Engineer: The target is ribonuclease H from Methanoregula: MLLSFMVMSGSHSEKSASPTLTVYTDGASRGNPGLAAYGFIFVRNNEIIFEEARTIGTATNNTAEYYAILSALKKATEFASESILVYSDSELVIKQINNQYRITKPHLAQLRAELALLEKNFTDLHFRNVPRENIFIRRCDELCNRALDRETEV

The starting design is an 81-residue minibinder: QSEIEEIAIEILEVLLKAIEKGYIVTADLLELVYEILASSKDPEKAREVLEELRQIFGINEGSDSSEDEDEDEEKEEDEEQ

Folding the sequences together gives this model.
Amino acid sequence: MLLSFMVMSGSHSEKSASPTLTVYTDGASRGNPGLAAYGFIFVRNNEIIFEEARTIGTATNNTAEYYAILSALKKATEFASESILVYSDSELVIKQINNQYRITKPHLAQLRAELALLEKNFTDLHFRNVPRENIFIRRCDELCNRALDRETEV
Amino acid sequence: QSEIEEIAIEILEVLLKAIEKGYIVTADLLELVYEILASSKDPEKAREVLEELRQIFGINEGSDSSEDEDEDEEKEEDEEQ
């Protein structure tokens, strides 16, 4: 009773009670390279508060994964959060972003550089790998597939 | 302001060296650099950008070009689909 009442009393616009924005991202391609898309969702208080997916033309799977993270962070500037946690099921991309792998492909290095500059817009930002079985990652995959299906109907 | 300008010149030099090494420098990347330099006017943030670009493109003063690049990490499991 008191617990539920305390939760309901939070009708504020202040940001002090706005904790981590959790971001799940996925990139997909049909062929490598092939018709590709990115998808991402924002989760707060265990609820999806935003989702987006878009085709990006012909690209590799790793390129699509980078686009998903870049696009999500560009959108995240519109959300008031003290902390952002980004999840991807791509171990390679996450390790590159966390400086655990060096990047040898010029186009991936360029995307990594763009990401490094976008990171400057955030004060508490972290990137982590999660299994593809994660329910929110599966949602991102579903969004990607729907975007790709719409593109092939033309 | 002259300190920001000096750092901006160093950033351009890093980008030019990256191009010489075969990296791609797009208009999108240049726009992001410009936005940070113009909007922050903070020399410390500009130095952070400079150091990160050096690290990403493997352009370090006082060290030779690295041979510790690991192309095996680029094999990525292209079996994601």
């Amino acid at each position: 009773m008191l617990l539920s009442f305390m939760v309901m009393s939070g009708s504020h616009s202040e940001k002090s009670a706005s904790p981590t924005l959790t971001v799940y991202t996925d990139g997909a391609s049909r062929g490598n390279p092939g018709l590709a898309a990115y998808g991402f969702i924002f989760v707060r208080n265990n609820e999806i508060i935003f989702e987006e997916a878009r085709t990006i033309g012909t690209a590799t799977n790793n390129t699509a994964e980078y686009y998903a993270i870049l696009s999500a962070l560009k959108k995240a500037t519109e959300f008031a959060s003290e902390s952002i946690l980004v999840y991807s099921d791509s171990e390679l991309v996450i390790k590159q972003i966390n400086n655990q792998y060096r990047i040898t492909k010029p186009h991936l290095a360029q995307l990594r550089a763009e990401l490094a500059l976008l990171e400057k817009n955030f004060t508490d930002l972290h990137f982590r790998n999660v299994p593809r079985e994660n329910i929110f990652i599966r949602r991102c995959d579903e969004l990607c597939n729907r975007a790709l299906d719409r593109e092939t109907e033309v | 302001q002259s300190e920001i300008e000096e750092i901006a010149i160093e950033i351009l030099e890093v980008l030019l060296k990256a191009i010489e090494k075969g990296y791609i420098v797009t208009a999108d990347l240049l726009e992001l650099v410009y936005e940070i330099l113009a909007s922050s006017k903070d020399p410390e943030k500009a130095r952070e950008v400079l150091e990160e670009l050096r690290q990403i493109f493997g352009i370090n003063e006082g060290s030779d070009s690295s041979e510790d690049e690991d192309e095996d990490e680029e094999k990525e499991e292209d079996e994601e689909q």

Where do they meet?

Analyst: Mainly along the target helix running from P106 to K120. Binder L29, L32, V33, I36 and V49 surround target L117, while binder I56 and F57 cover target A109 and A113. Binder loop residues Y23 and I24 rest on target P106, and binder E48 and E52 form salt bridges with target K120. All structures and binding changes here are computed, not measured in a lab.

Engineer: I only have budget for binder mutations that improve binding. Does V49->L qualify?

Analyst: It doesn't; predicted binding drops sharply. V49, on binder helix 3, sits against target L117, and with leucine no reliable complex emerges. The larger side chain may not fit this spot.

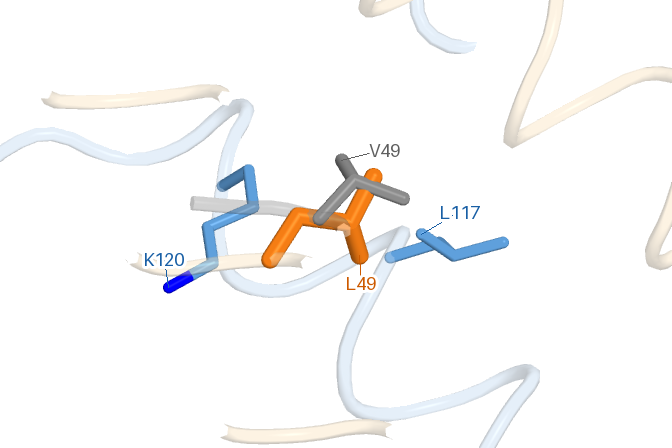
V49->L near target L117 and K120, with the old side chain gray, the new one orange and target residues blue. Dashes in these pictures mark polar contacts in a single prediction; the text counts only contacts that most of the models share.

Engineer: Tell me if V49->E + E52->A + E76->D compromises binding.

Analyst: Yes, predicted binding is badly compromised, and the binder's placement becomes uncertain. Glutamate at 49 would put a charge against hydrophobic target L117, and alanine at 52 cannot form the salt bridge to target K120. Binder E76 has no stable contact to lose. The first two mutations are plausible causes, but neither is isolated.

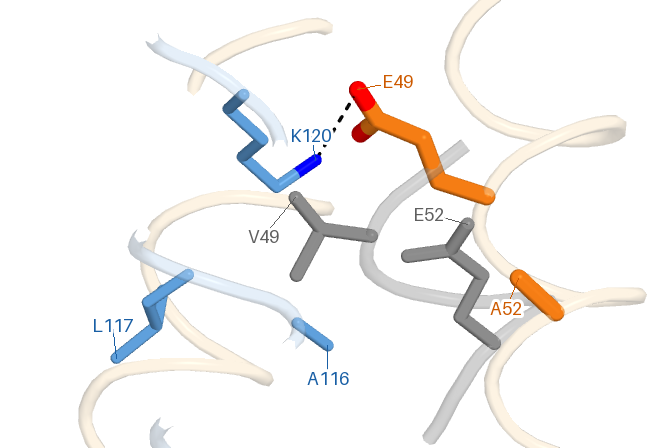
V49->E and E52->A with target A116, L117 and K120.

Engineer: Up, down, or flat: how does E52->D affect binding?

Analyst: Up, in the prediction, so this becomes the baseline. Aspartate keeps the salt bridge from helix 3 to target K120 with a side chain one carbon shorter, and the binder repositions. The shorter reach may seat the helix better, though the contacts alone don't explain the gain.

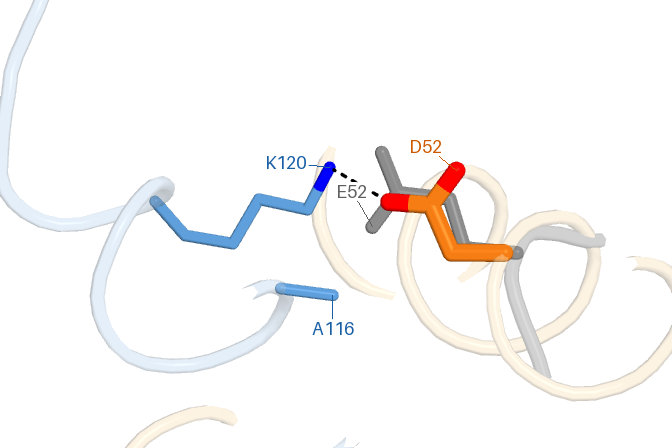
E52->D beside target A116 and K120.

Engineer: Following V49->L, now with D52 in place, how does the binder compare with the baseline?

Analyst: It is predicted to bind far worse. Valine's contact with target L117 again gives way to an uncertain complex, so shortening nearby residue 52 apparently makes no room for leucine.

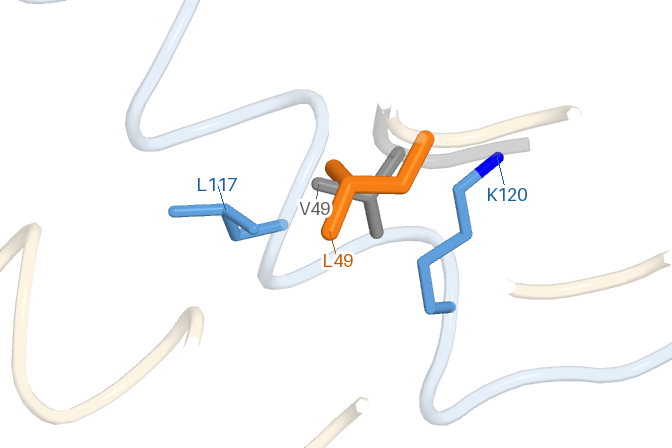
V49->L beside target L117 and K120.

Engineer: Give a verdict on V49->Y + S66->K + E74->Y: tighter, looser, or the same?

Analyst: Much looser, as modelled, with no dependable binding position. Binder S66, in a loop, and E74, in helix 4, have no lasting target contacts in the baseline. That suggests a bulky ring at 49 crowds target L117, although the other mutations may contribute.

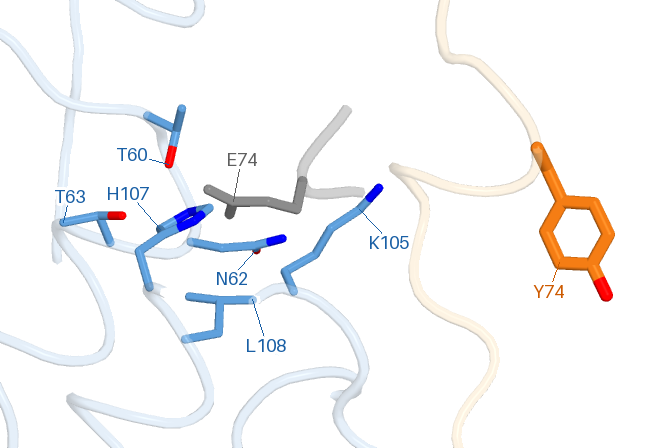
E74->Y laid onto the earlier pose, with target T60, N62, T63, K105, H107 and L108.

Engineer: Does D28->Q + E74->D + E76->S qualify as an improvement?

Analyst: It doesn't; predicted binding is flat, and the baseline stays. Glutamine at 28, in helix 2, removes a negative charge near target E114 and only grazes that residue. Meanwhile the binder shifts, position 76 loses a hydrogen bond to target N32, and binder L32 leaves target L118. Position 74 stays unengaged. Relief from repulsion may be offset by the losses, or each effect may be small.

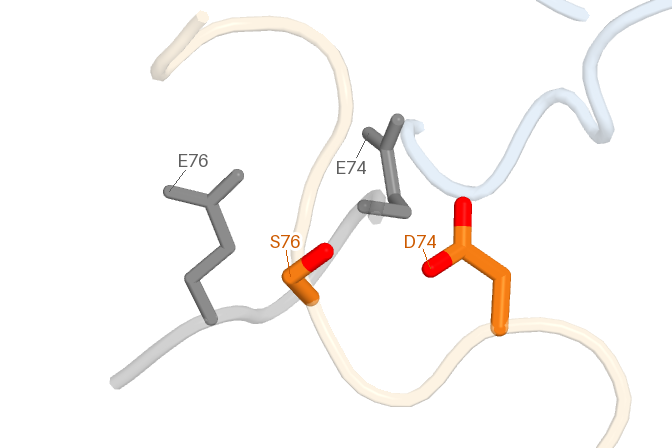
E74->D and E76->S, with the old binder laid onto the new pose.

Engineer: Does D52->E + D64->N + E69->D compromise binding?

Analyst: Yes, binding is predicted to weaken. The pose moves, though glutamate at 52 still pairs with target K120, and loop positions 64 and 69 have no stable contact before or after. This agrees with the earlier single mutation at 52: length seems to matter even when the charge is the same.

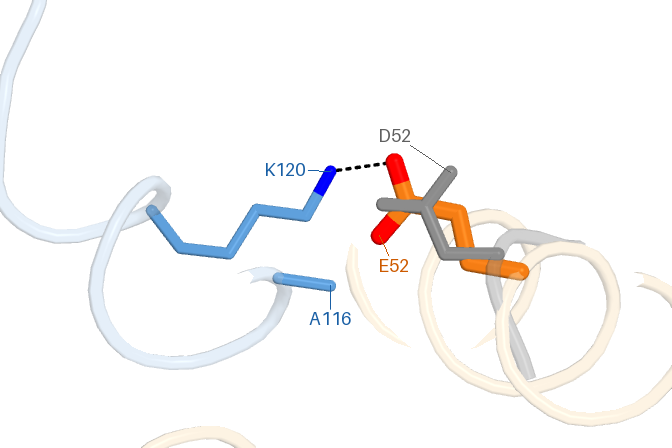
D52->E beside target A116 and K120.

Engineer: Up, down, or flat for I24->V + L29->W + E69->D?

Analyst: Far down, by prediction, and the binder cannot be placed reliably. In the baseline, I24 lies against target H107 and Q110, L29 lies against target A113 and E114, and E69 has no regular partner. Valine would trim the loop's contact, while tryptophan could overfill the space under helix 2. Their effects can't be separated here.

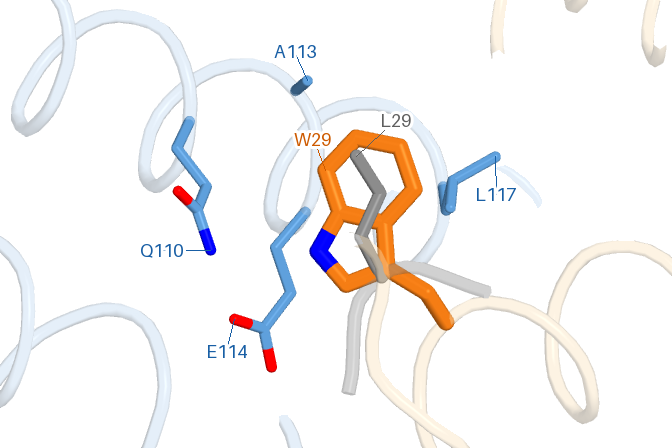
L29->W with target Q110, A113, E114 and L117.

Engineer: Following D70->S + E73->D + E74->D, how does the design compare with the baseline?

Analyst: It is expected to bind comparably, and isn't kept. The pose changes, serine at loop position 70 brushes target R102, and position 73 loses faint contacts with target N32 and N62. Position 74 still has no firm partner. Such light contacts seem to count for little.

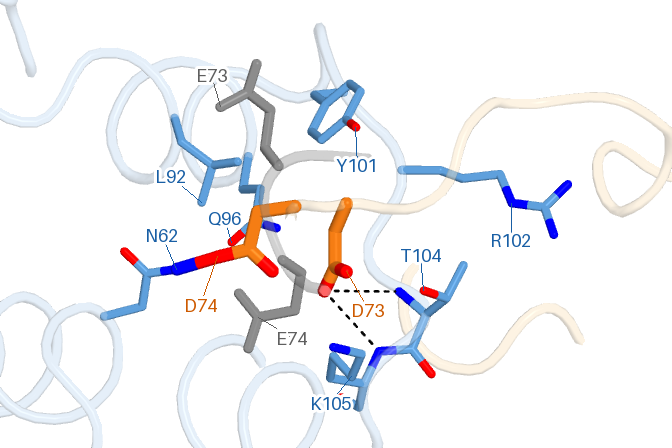
E73->D and E74->D, with the old binder laid onto the new pose, near target N62, L92, Q96, Y101, R102, T104 and K105.

Engineer: What is the verdict on Q55->R + G58->H + D68->E: tighter, looser, or the same?

Analyst: Tighter, as predicted, and all three mutations join D52 in the baseline. The binder shifts, and previously unengaged positions reach a target loop. R55, on helix 3, lies against target N99 and hydrogen bonds to it, despite the like charge of nearby target R112. H58, in the following binder loop, rests on target R102 and hydrogen bonds to the backbone of target I103. Position 68 loses a faint touch on R102. The wider interface probably explains the gain, but no single mutation can take the credit.

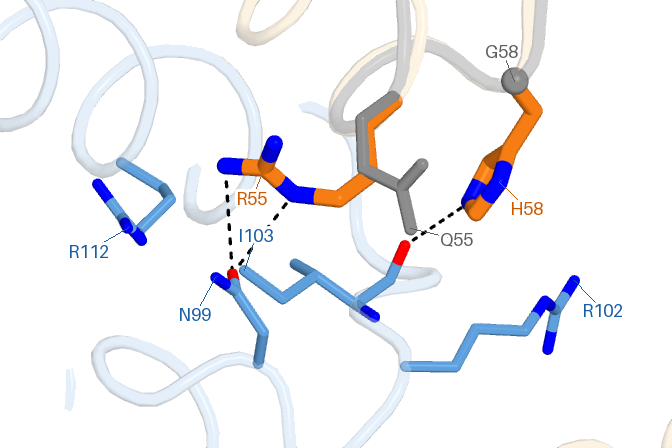
Q55->R and G58->H with target N99, R102, I103 and R112.

Engineer: Does E76->N + E77->G + D78->E earn a place in my budget?

Analyst: It doesn't; computed binding is flat. The pose moves, but these helix 4 positions make no lasting target contact in either design, which may be why losing charges there matters so little.

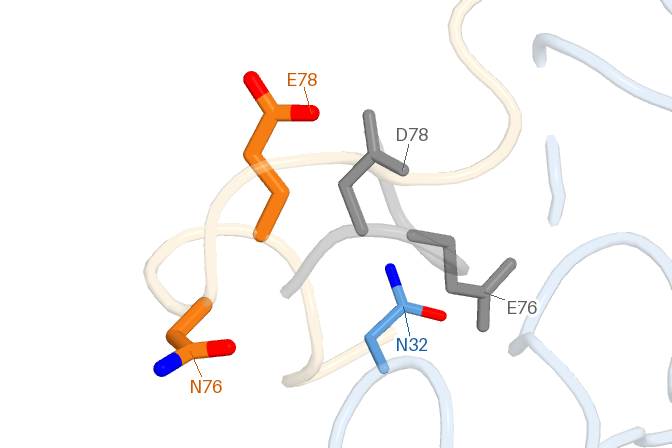
D78->E and E76->N, with the old binder laid onto the new pose, near target N32.

Engineer: Tell me if G22->S + I36->W + F57->M compromises binding.

Analyst: Yes, severely, in the prediction. Serine at 22 grazes target P106 as glycine does, and tryptophan at 36 keeps isoleucine's contacts with target L117 and K120. But methionine at 57 only skims target A109, Q110 and A113, whereas phenylalanine sits firmly on both alanines. Binder L53 gains contact with A113, while binder I24 loses P106 and binder K45 loses its hold on K120. Losing the ring at 57, adding bulk at 36, or both could unsettle the interface.

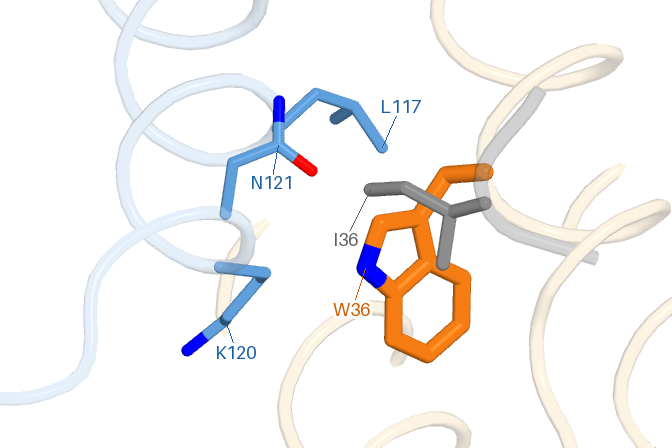
I36->W with target L117, K120 and N121.

Engineer: Up, down, or flat: what does E73->L do?

Analyst: Flat, as modelled, so the baseline stands. The glutamate on helix 4 only brushes target L92, and leucine, though hydrophobic, finds no stable contact there.

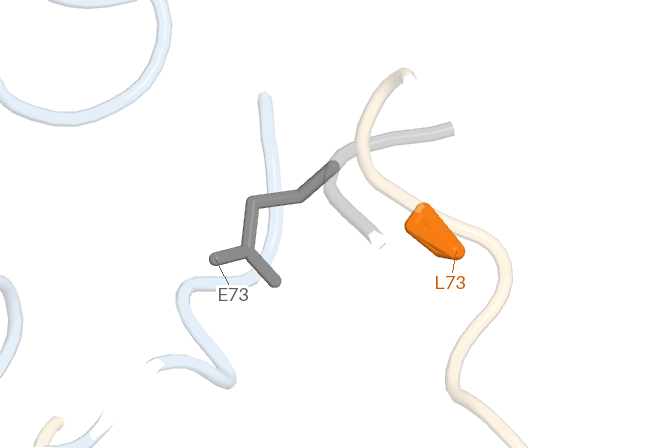
E73->L, with the old binder laid onto the new pose.

Engineer: How does I56->A + E69->D + E74->D compare with the baseline?

Analyst: It is predicted to bind far worse. Binder I56 spans target A109, R112 and A113, whereas alanine reaches only A113. Position 69 loses its contact with target R102, and position 74 trades contact with target K105 for hydrogen bonds to target Q96 and T104. As the binder moves, its K45 lets go of target K120, and its R55 loses the hydrogen bond to target N99. My inference is that the new polar contacts can't replace the lost packing, though position 56 isn't tested alone.

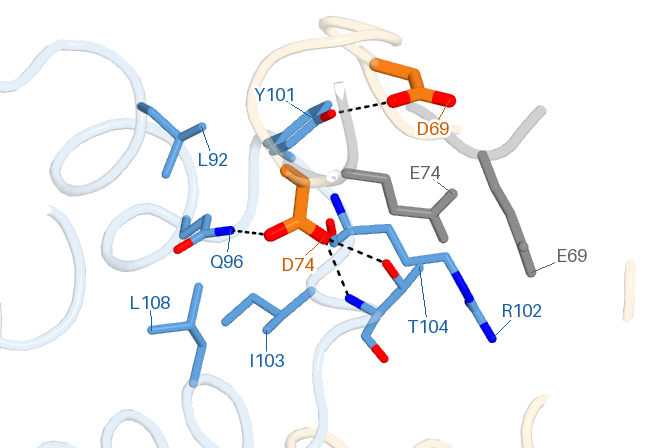
E74->D and E69->D with target L92, Q96, Y101, R102, I103, T104 and L108.

Engineer: Give a verdict on F57->L: tighter, looser, or the same?

Analyst: Much looser, by prediction. Leucine on helix 3 keeps target A109 but loses target A113. The pose changes too, taking binder I24 off target P106 and H107, and binder L32 off target L118. Alanines leave a shallow patch on a helix, and a broad, flat ring probably covers it better than leucine does. That also fits methionine's weak contacts at 57.

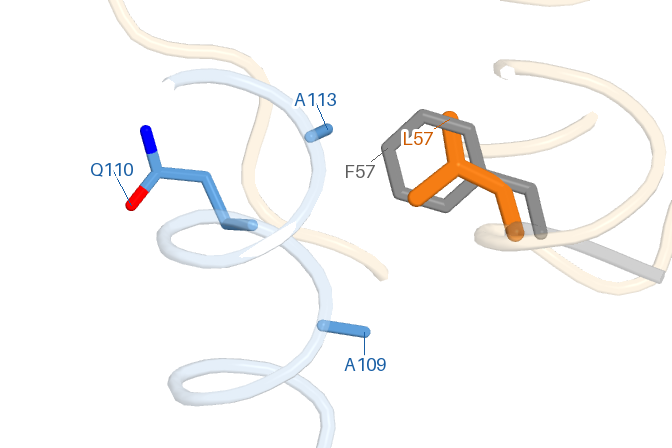
F57->L with target A109, Q110 and A113.

Engineer: Does E73->D qualify for the budget?

Analyst: It doesn't; expected binding is flat. The binder shifts and position 73 loses its slight contact with target L92. With leucine and aspartate both neutral here, this side chain appears to contribute little.

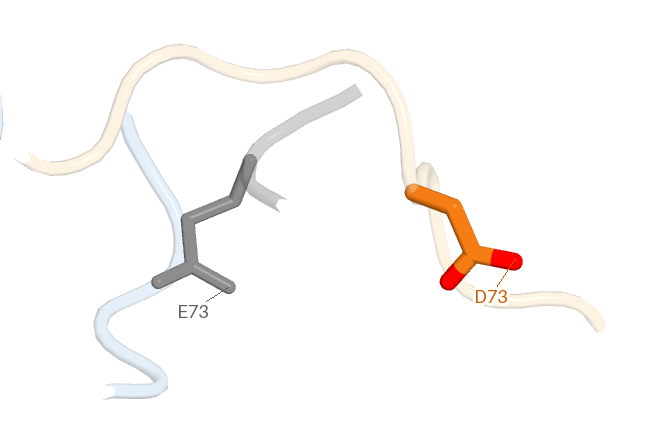
E73->D, with the old binder laid onto the new pose.

Engineer: Does I24->L + L32->N + I56->M compromise binding?

Analyst: Yes, predicted binding falls steeply, and no trustworthy complex forms. In the baseline, I24 touches target P106, H107 and Q110; L32 touches target E114, L117 and L118; and I56 touches target A109, R112 and A113. Asparagine would bring a polar group against the target's leucines, and the other mutations change shape while staying hydrophobic. Any of them could contribute.

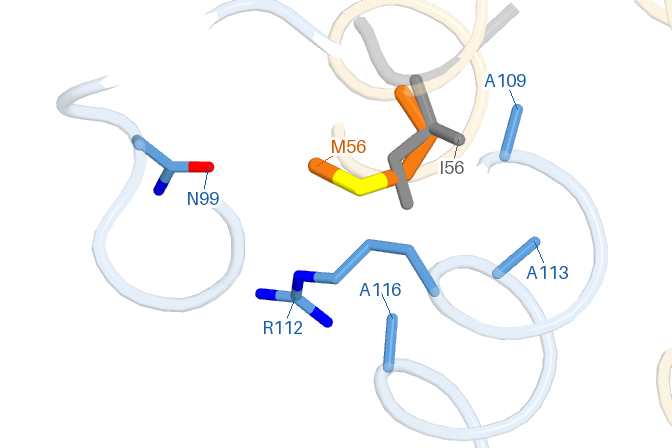
I56->M with target N99, A109, R112, A113 and A116.

Engineer: Which design is best overall?

Analyst: The one carrying E52->D + Q55->R + G58->H + D68->E. It is predicted to bind far better than the start, with a confidently modelled interface.

Its sequence is: QSEIEEIAIEILEVLLKAIEKGYIVTADLLELVYEILASSKDPEKAREVLEDLRRIFHINEGSDSSEEEDEDEEKEEDEEQ

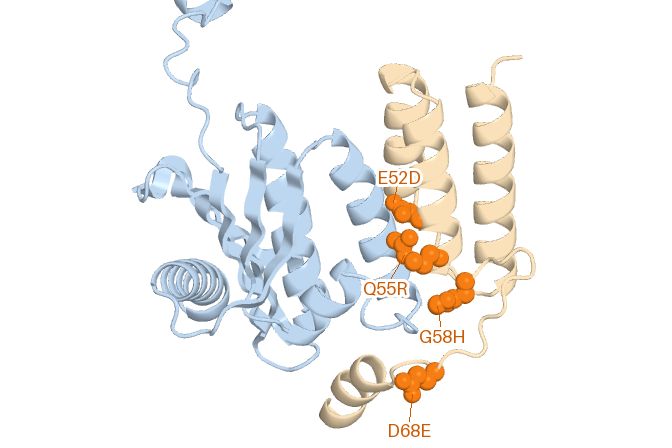
The whole final complex, with the target pale blue, the binder pale orange and side chains that differ from the start as orange spheres.

Engineer: So what does this target want from a binder?

Analyst: The predictions favor a closely fitted hydrophobic face against the target helix. The clearest cases are a small valine at binder position 49, against target L117, and phenylalanine at 57, over target A109 and A113. Binder I24, L29, L32, I36 and I56 also look worth keeping, though that evidence comes from combined mutations.

Around that face, they favor a short acidic side chain at 52, joining binder E48 at target K120. They also favor the combination that includes R55 and H58, which hydrogen bond to target N99 and the I103 backbone.

They argue against extra bulk or charge at 49 and against losing the ring at 57, and more tentatively against enlarging, shrinking or adding polarity to the other hydrophobic contacts. Mutations confined to the binder's acidic tail leave predicted binding about where it is.